The target is an EAL domain-containing protein.

Target sequence, possibly one domain of the protein: MPTLPVCRACRDGQDFPTAITMAFQPIVDVATRRIYAGEALVRGVDGASAASILGAVDERNRYAFDQACRIKAIECAAAIALPALLSINFMPNAVYNPEHCLRATLEATEHYQWPLHSIIFEVSEQEHMADPAHLLGILRAYQARGLKTAIDDFGAGYAGLGLLADFQPDLLKLDIALVRGIHTDRSRQAIVRHVTGMCEELGIAVIAEGIEEADEYRTLRDLGIHLQQGYLFARPQLRALPPVHWPD

Starting nanobody, numbered sequentially: QVQLQESGGGLVQPGGSLRLSCAASGFTFSINEIGWFRQAPGKEREFVAASRWGINNPNYADSVKGRFTISTDNAKNTVYLQMNSLNSGDTAVYYCAALTNPARLSVLSSGYDYWGQGTQVTVSS

Folding the sequences together gives this model.
Amino acid sequence: MPTLPVCRACRDGQDFPTAITMAFQPIVDVATRRIYAGEALVRGVDGASAASILGAVDERNRYAFDQACRIKAIECAAAIALPALLSINFMPNAVYNPEHCLRATLEATEHYQWPLHSIIFEVSEQEHMADPAHLLGILRAYQARGLKTAIDDFGAGYAGLGLLADFQPDLLKLDIALVRGIHTDRSRQAIVRHVTGMCEELGIAVIAEGIEEADEYRTLRDLGIHLQQGYLFARPQLRALPPVHWPD
Amino acid sequence: QVQLQESGGGLVQPGGSLRLSCAASGFTFSINEIGWFRQAPGKEREFVAASRWGINNPNYADSVKGRFTISTDNAKNTVYLQMNSLNSGDTAVYYCAALTNPARLSVLSSGYDYWGQGTQVTVSS
């Protein structure tokens, strides 16, 4: 039997006191030389770093912060006419009822005329370890509404293959520890090759992040990973999608 | 379950223009890419153009760049292919196709799950 959702953040929550905006970092498709998505990365309106902004988040304002980030990401994406999917990071511990907590997102997409099905919600693999049933419940609810889902930092924790057996996200972002120096690391090449093959069979697109060297890019491309992100291509830019450097 | 229906094919003179339409229905939010392929008699199906569904982000085959434009109307769940400066090499059956598996490449016909019935385009005097 469904029960009335309990939203502790709504009941006990506080507004988030700092004005925020978004920087965007491209996720690129090297096979077609297109920008696949812009990842929205929170900043202060005066340029304050994500670490500084996140340092002001606590259990009392977490709900308001998470909601403000979702709305601002959509607002900023529409304002710059982002010609790509919009990727938004969210906090599972700020979501008590997936459908209720999604209402403001749905309203923002209508208000700013951003296509709902062009949004990716990202969450770290580590959040599965904290409360697996809660995270999977959120991801299934979002996917059922046609929102795209991504698991970030894959390979950094222990959830790994078990998570993918229970839930297939639309996207999987390989942790930087699997990517850094991959061009000279046969063990990581073997692991990534087979993860990529598994993901194709499951209908999951793989993104490699943290790419800083052309040889890392080439190795990952040759392993079948066409979606890539890192400083090699572009650094995040405040309220804009930066130009992409194409290494070839 | 996605259904695709092409329209707009026909006979046109060299140098002329046509606009193809593809109406999508069913579970259209499962579509990752929407595209056009073509097949001339005795030849294999070849990539023409694709765009991400919901966001105008096109990719074109080299043979049609500058002459063809893909666009979408999200409110009507419809993708268009505007074909200008047509020549006899453009004569083919044109197919609309939807790719739902985001791991697949949009330039390869084998990656597409759903196909329309096709519409004939003939370029002749």

All structures and outcomes here come from computer prediction, and none has been measured.

## Trial 1: positions 102, 103 and 105

Once the binder's CDR3 carries serine in place of Pro102, phenylalanine in place of Ala103 and tyrosine in place of Leu105, it is predicted to grip the target far more loosely than the reference, currently the starting design. Pro102 originally rests on target Gly203 and Ala205, Ala103 on target Glu200, and Leu105 on target His226. The variant has no reliable placement. Lost proline rigidity or crowding by the rings could each contribute.

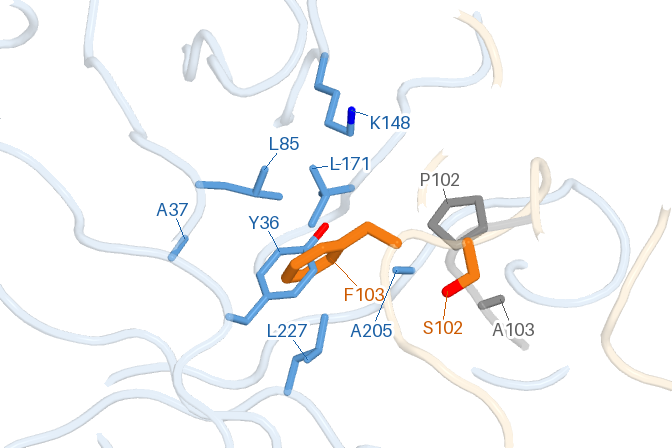
Phe103 and Ser102 on the earlier pose near target Tyr36, Lys148 and Ala205, with old side chains gray, new ones orange and target residues blue. Dashes in these pictures mark polar contacts in a single prediction; the text goes by what most predictions agree on, which may be fewer bonds.

## Trial 2: positions 52 and 54

With lysine in place of Arg52 and serine in place of Gly54 in CDR2, predicted binding is sharply reduced. Arg52 forms a salt bridge with target Asp29 and leans on target Tyr36, while Gly54 grazes target Pro115 and Ser118. Lysine keeps the charge but lacks arginine's flat, hydrogen-bonding tip. No dependable pose emerges to separate the two effects.

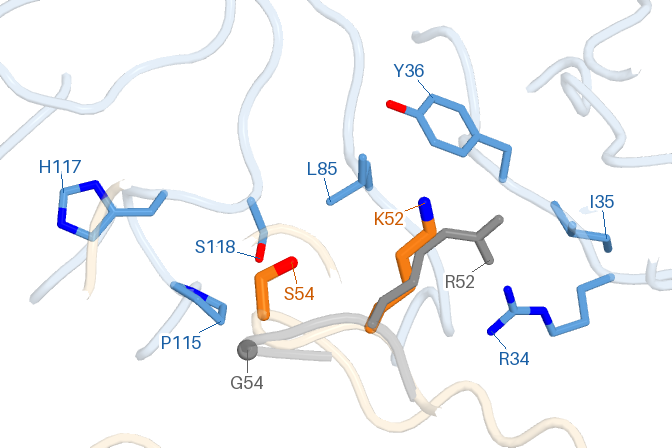
Lys52 and Ser54 on the earlier pose, with target Arg34, Tyr36, Pro115 and Ser118.

## Trial 3: positions 55 and 105

With valine in place of Ile55 and serine in place of Leu105, the binder is expected to underperform the reference badly. Ile55 lies against target Pro83, Ala84, Trp114, Pro115 and Ser118, whereas the shorter valine keeps only Ala84. Ser105 loses target His226. Both replacements remove nonpolar surface, a likely source of the decline.

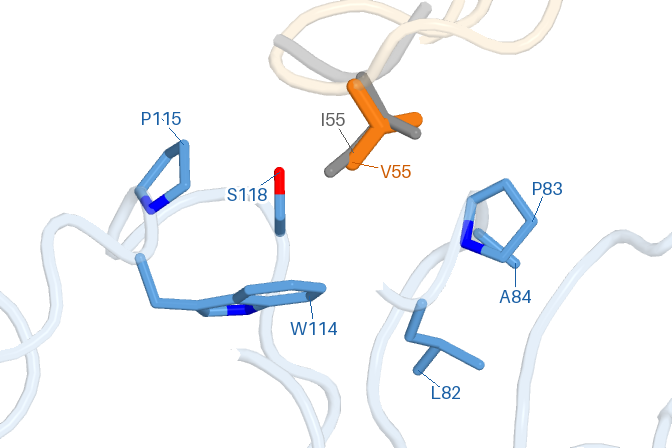
Valine in place of Ile55, beside target Pro83, Ala84, Trp114 and Pro115.

## Trial 4: position 105

When glycine in place of Leu105 is introduced alone, predicted binding declines. Leucine touches target His226, but glycine makes no lasting contact. The side chain therefore appears useful, although glycine may also loosen the loop.

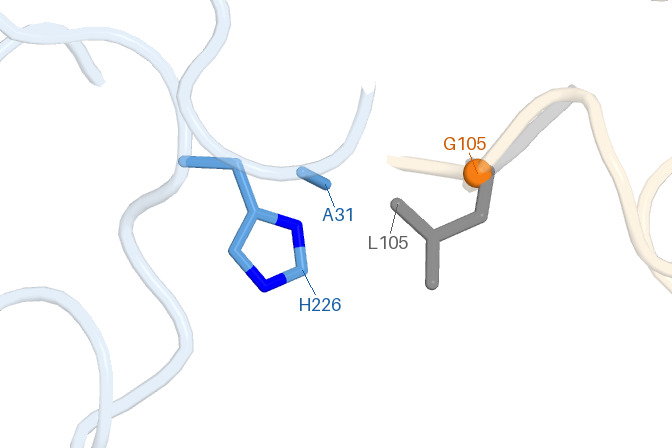
Glycine in place of Leu105, near target Ala31 and His226.

## Trial 5: position 53

In the model, aspartate in place of Trp53 in CDR2 greatly lowers affinity. Tryptophan only brushes target Ser118, yet the variant cannot be placed with confidence. The contacts do not explain this; perhaps the large ring supports the loop's shape.

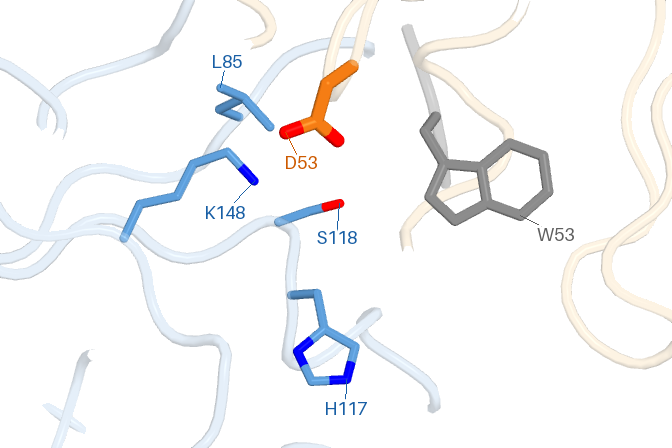
Asp53 on the earlier pose, with target Leu85, His117, Ser118 and Lys148.

## Trial 6: positions 103 and 106

With proline in place of Ala103 and alanine in place of Ser106, the binder is predicted to bind much worse. Ala103 meets target Glu200, and Ser106 skims target Thr32 and Arg34. The variant's pose is uncertain. A second proline directly after Pro102 could distort CDR3, but its effect is not isolated.

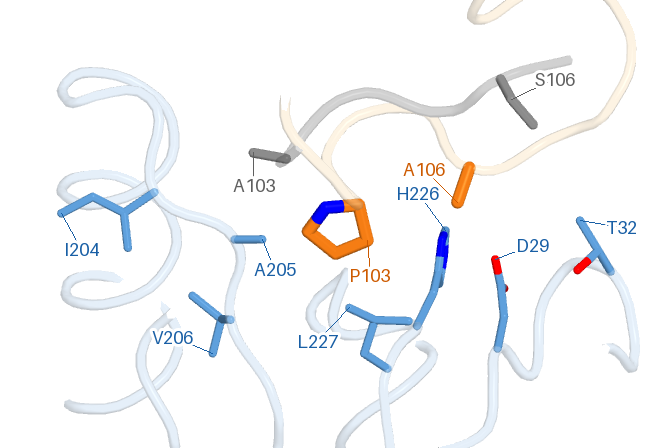
Proline in place of Ala103 and alanine in place of Ser106, near target Thr32, Ala205 and His226.

## Trial 7: positions 57 and 102

Once glycine stands in place of Asn57 and aspartate in place of Pro102, the modelled grip is far looser. Asn57, in CDR2, hydrogen-bonds through its backbone to target Arg34, and also bonds to the backbone of target Ile35 and Pro83. Glycine removes its amide side chain, while aspartate brings charge to a nonpolar contact. Either may explain why no credible pose remains.

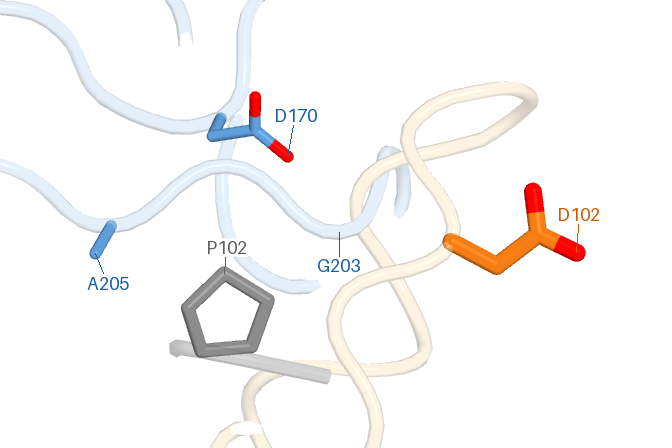
Asp102 on the earlier pose, with target Asp170, Gly203 and Ala205.

## Trial 8: positions 52 and 106

With tyrosine in place of Arg52 and leucine in place of Ser106, predicted binding improves. Arginine pairs with target Asp29 but also sits near the positive target Arg34. Neutral tyrosine hydrogen-bonds to both and lies against target Arg34, Tyr36 and Leu85. Leu106 reaches target His226, while binder Leu105 moves from there to target Tyr36. Relief of repulsion and added nonpolar contact may both help, and both replacements enter the reference.

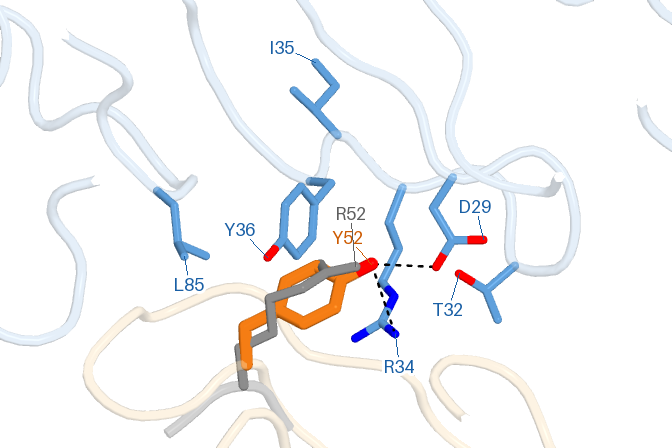
Tyrosine in place of Arg52, among target Asp29, Arg34, Tyr36 and Leu85.

## Trial 9: positions 29 and 56

With glutamate in place of Phe29 in CDR1 and histidine in place of Asn56 in CDR2, the binder is expected to fall far short of the reference. Phe29 covers target His117 and Gly146, whereas glutamate hardly reaches His117. Either residue at binder position 56 just grazes target Pro83. Losing the ring is the more visible change, though binder Leu105 and Leu106 also lose contacts.

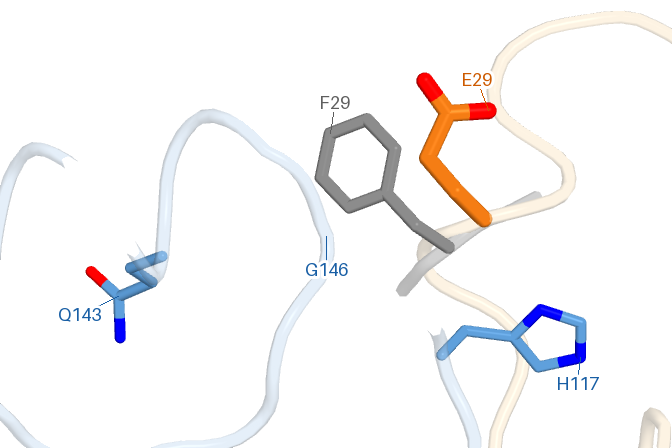
Glutamate in place of Phe29, near target His117, Gln143 and Gly146.

## Trial 10: position 52

When phenylalanine in place of Tyr52 is introduced, computed binding declines. The ring still meets target Arg34, Tyr36 and Leu85, but the hydrogen bonds to target Asp29 and Arg34 disappear, as does binder Asn57's backbone bond to that arginine. Only a hydroxyl has been removed, so this site appears to want a polar tip on its ring.

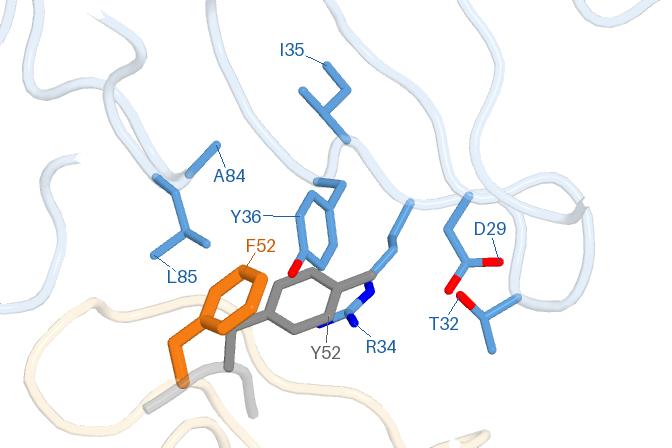
Phenylalanine in place of Tyr52, beside target Asp29, Arg34 and Tyr36.

## Trial 11: positions 29 and 102

According to the model, tryptophan in place of Phe29 with arginine in place of Pro102 lowers affinity steeply. In the reference, Phe29 meets target His117 and Gly146, and Pro102 meets target Asp170 and Gly203. Arginine might seem a partner for that aspartate, but no trustworthy pose results. Extra bulk at either site, or lost proline rigidity, may be responsible.

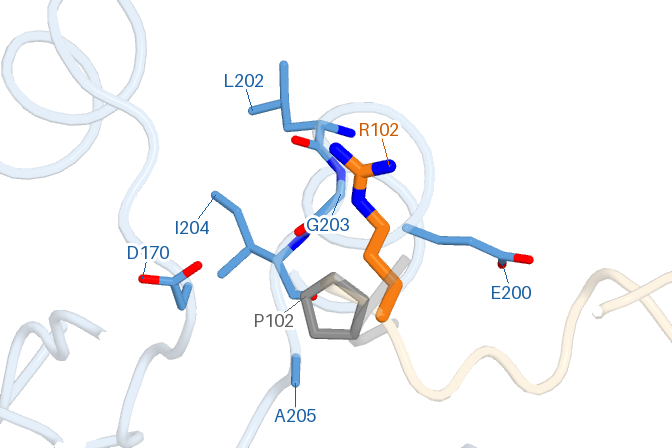
Arg102 on the earlier pose, with target Asp170, Glu200 and Gly203.

## Trial 12: position 57

With glutamine in place of Asn57, the binder is predicted to bind better. Glutamine preserves the hydrogen bonds to target Arg34, Ile35 and Pro83 and adds close contact with Ile35, although binder Tyr52 loses target Leu85. The extra methylene plausibly lets the same amide fit more snugly. Gln57 joins the reference.

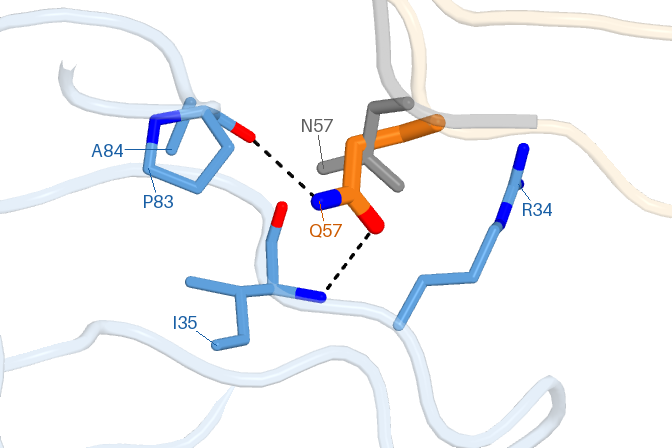
Glutamine in place of Asn57, beside target Arg34, Ile35 and Pro83.

## Trial 13: positions 27 and 105

Once valine stands in place of Phe27 in CDR1 and phenylalanine in place of Leu105, the predicted grip loosens. Neither residue at binder position 27 holds a target contact. Phe105 trades leucine's contact with target Tyr36 for target Ala31 and His226, both of which binder Leu106 loses. The ring may simply displace its neighbor, though Val27 could also affect the fold.

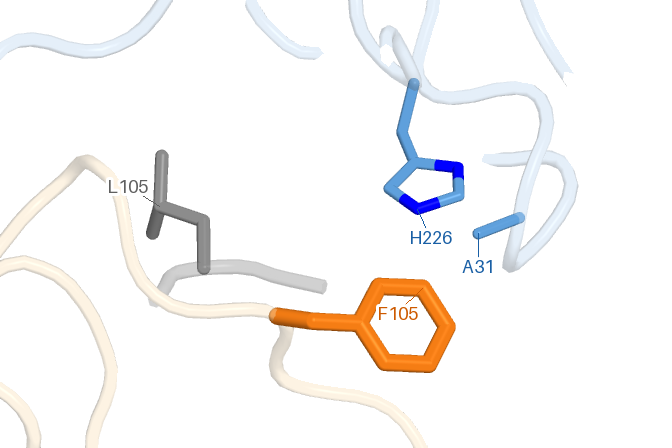
Phenylalanine in place of Leu105 near target Ala31 and His226, with the old binder laid onto the new pose.

## Trial 14: positions 54, 55 and 107

With phenylalanine in place of both Gly54 and Ile55, and glutamate in place of Val107 in CDR3, predicted binding improves. Where glycine makes only glancing contact, Phe54 settles against target Leu85, Pro115, His117 and Ser118. Phe55 keeps isoleucine's contacts with target Ala84 and Leu85 and adds Pro83, Trp114, Pro115 and Ser118. Valine has no steady partner, while Glu107 sits near the like-charged target Glu200. Filling the largely nonpolar patch probably outweighs that repulsion and binder Tyr52's lost bond to target Arg34, but no replacement is isolated. All three are carried forward.

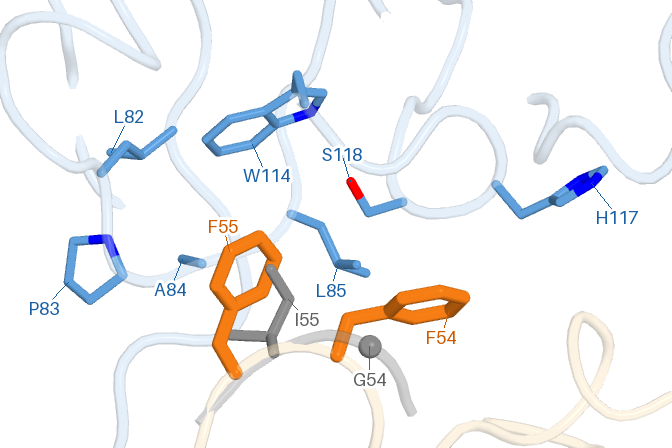
Phenylalanine in place of Gly54 and Ile55, against target Pro83, Leu85, Trp114 and His117.

## Trial 15: positions 32, 59 and 99

With histidine in place of Asn32 in CDR1, leucine in place of Asn59 in CDR2 and asparagine in place of Leu99 in CDR3, the binder is expected to underperform the reference by a wide margin. Asn32's hydrogen bond to target Tyr36 and Asn59's contact with target Thr32 both vanish. Binder position 99 has no steady target contact either way. The pose shifts, and both new phenylalanines of the reference lose target Pro115, suggesting that some of these residues help position the loops.

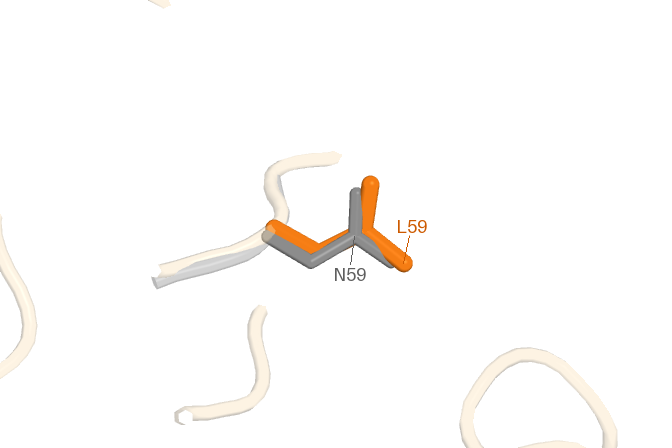
Leucine in place of Asn59, with the old binder laid onto the new pose and no target residue close enough to draw.

## What the target wants

The best design comes from trial 14. It carries Tyr52, Phe54, Phe55, Gln57, Leu106 and Glu107, and is predicted to bind far better than the start.

Final sequence: QVQLQESGGGLVQPGGSLRLSCAASGFTFSINEIGWFRQAPGKEREFVAASYWFFNQPNYADSVKGRFTISTDNAKNTVYLQMNSLNSGDTAVYYCAALTNPARLLELSSGYDYWGQGTQVTVSS

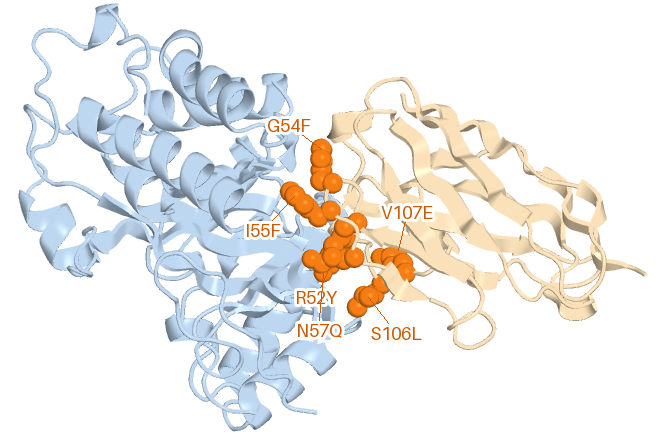
The final complex, with the target pale blue, the binder pale orange and side chains that differ from the start as orange spheres.

The predictions favor an interface centered on CDR2. Binder position 52 suits a ring with a hydroxyl for target Asp29, and position 57 suits a long amide that reaches the backbone of target Ile35 and Pro83. Phenylalanines at binder positions 54 and 55, tested only together, cover the patch around target Leu85, Trp114 and Pro115.

Around this center, the favored binder keeps Phe29 against target His117, Asn32 bonded to target Tyr36, and Glu33, never varied, in a salt bridge with target Arg34. Its CDR3 offers compact Pro102 and Ala103 to target Ala205, and leucines at 105 and 106 to target His226. Glu107 has no demonstrated benefit of its own.

The predictions argue against removing the hydroxyl of Tyr52, stripping the side chain from Leu105, or exchanging Trp53 for aspartate. On weaker evidence from combined replacements, they also discourage shrinking binder position 55, replacing Phe29 or Pro102, and putting aromatic rings at 103 or 105.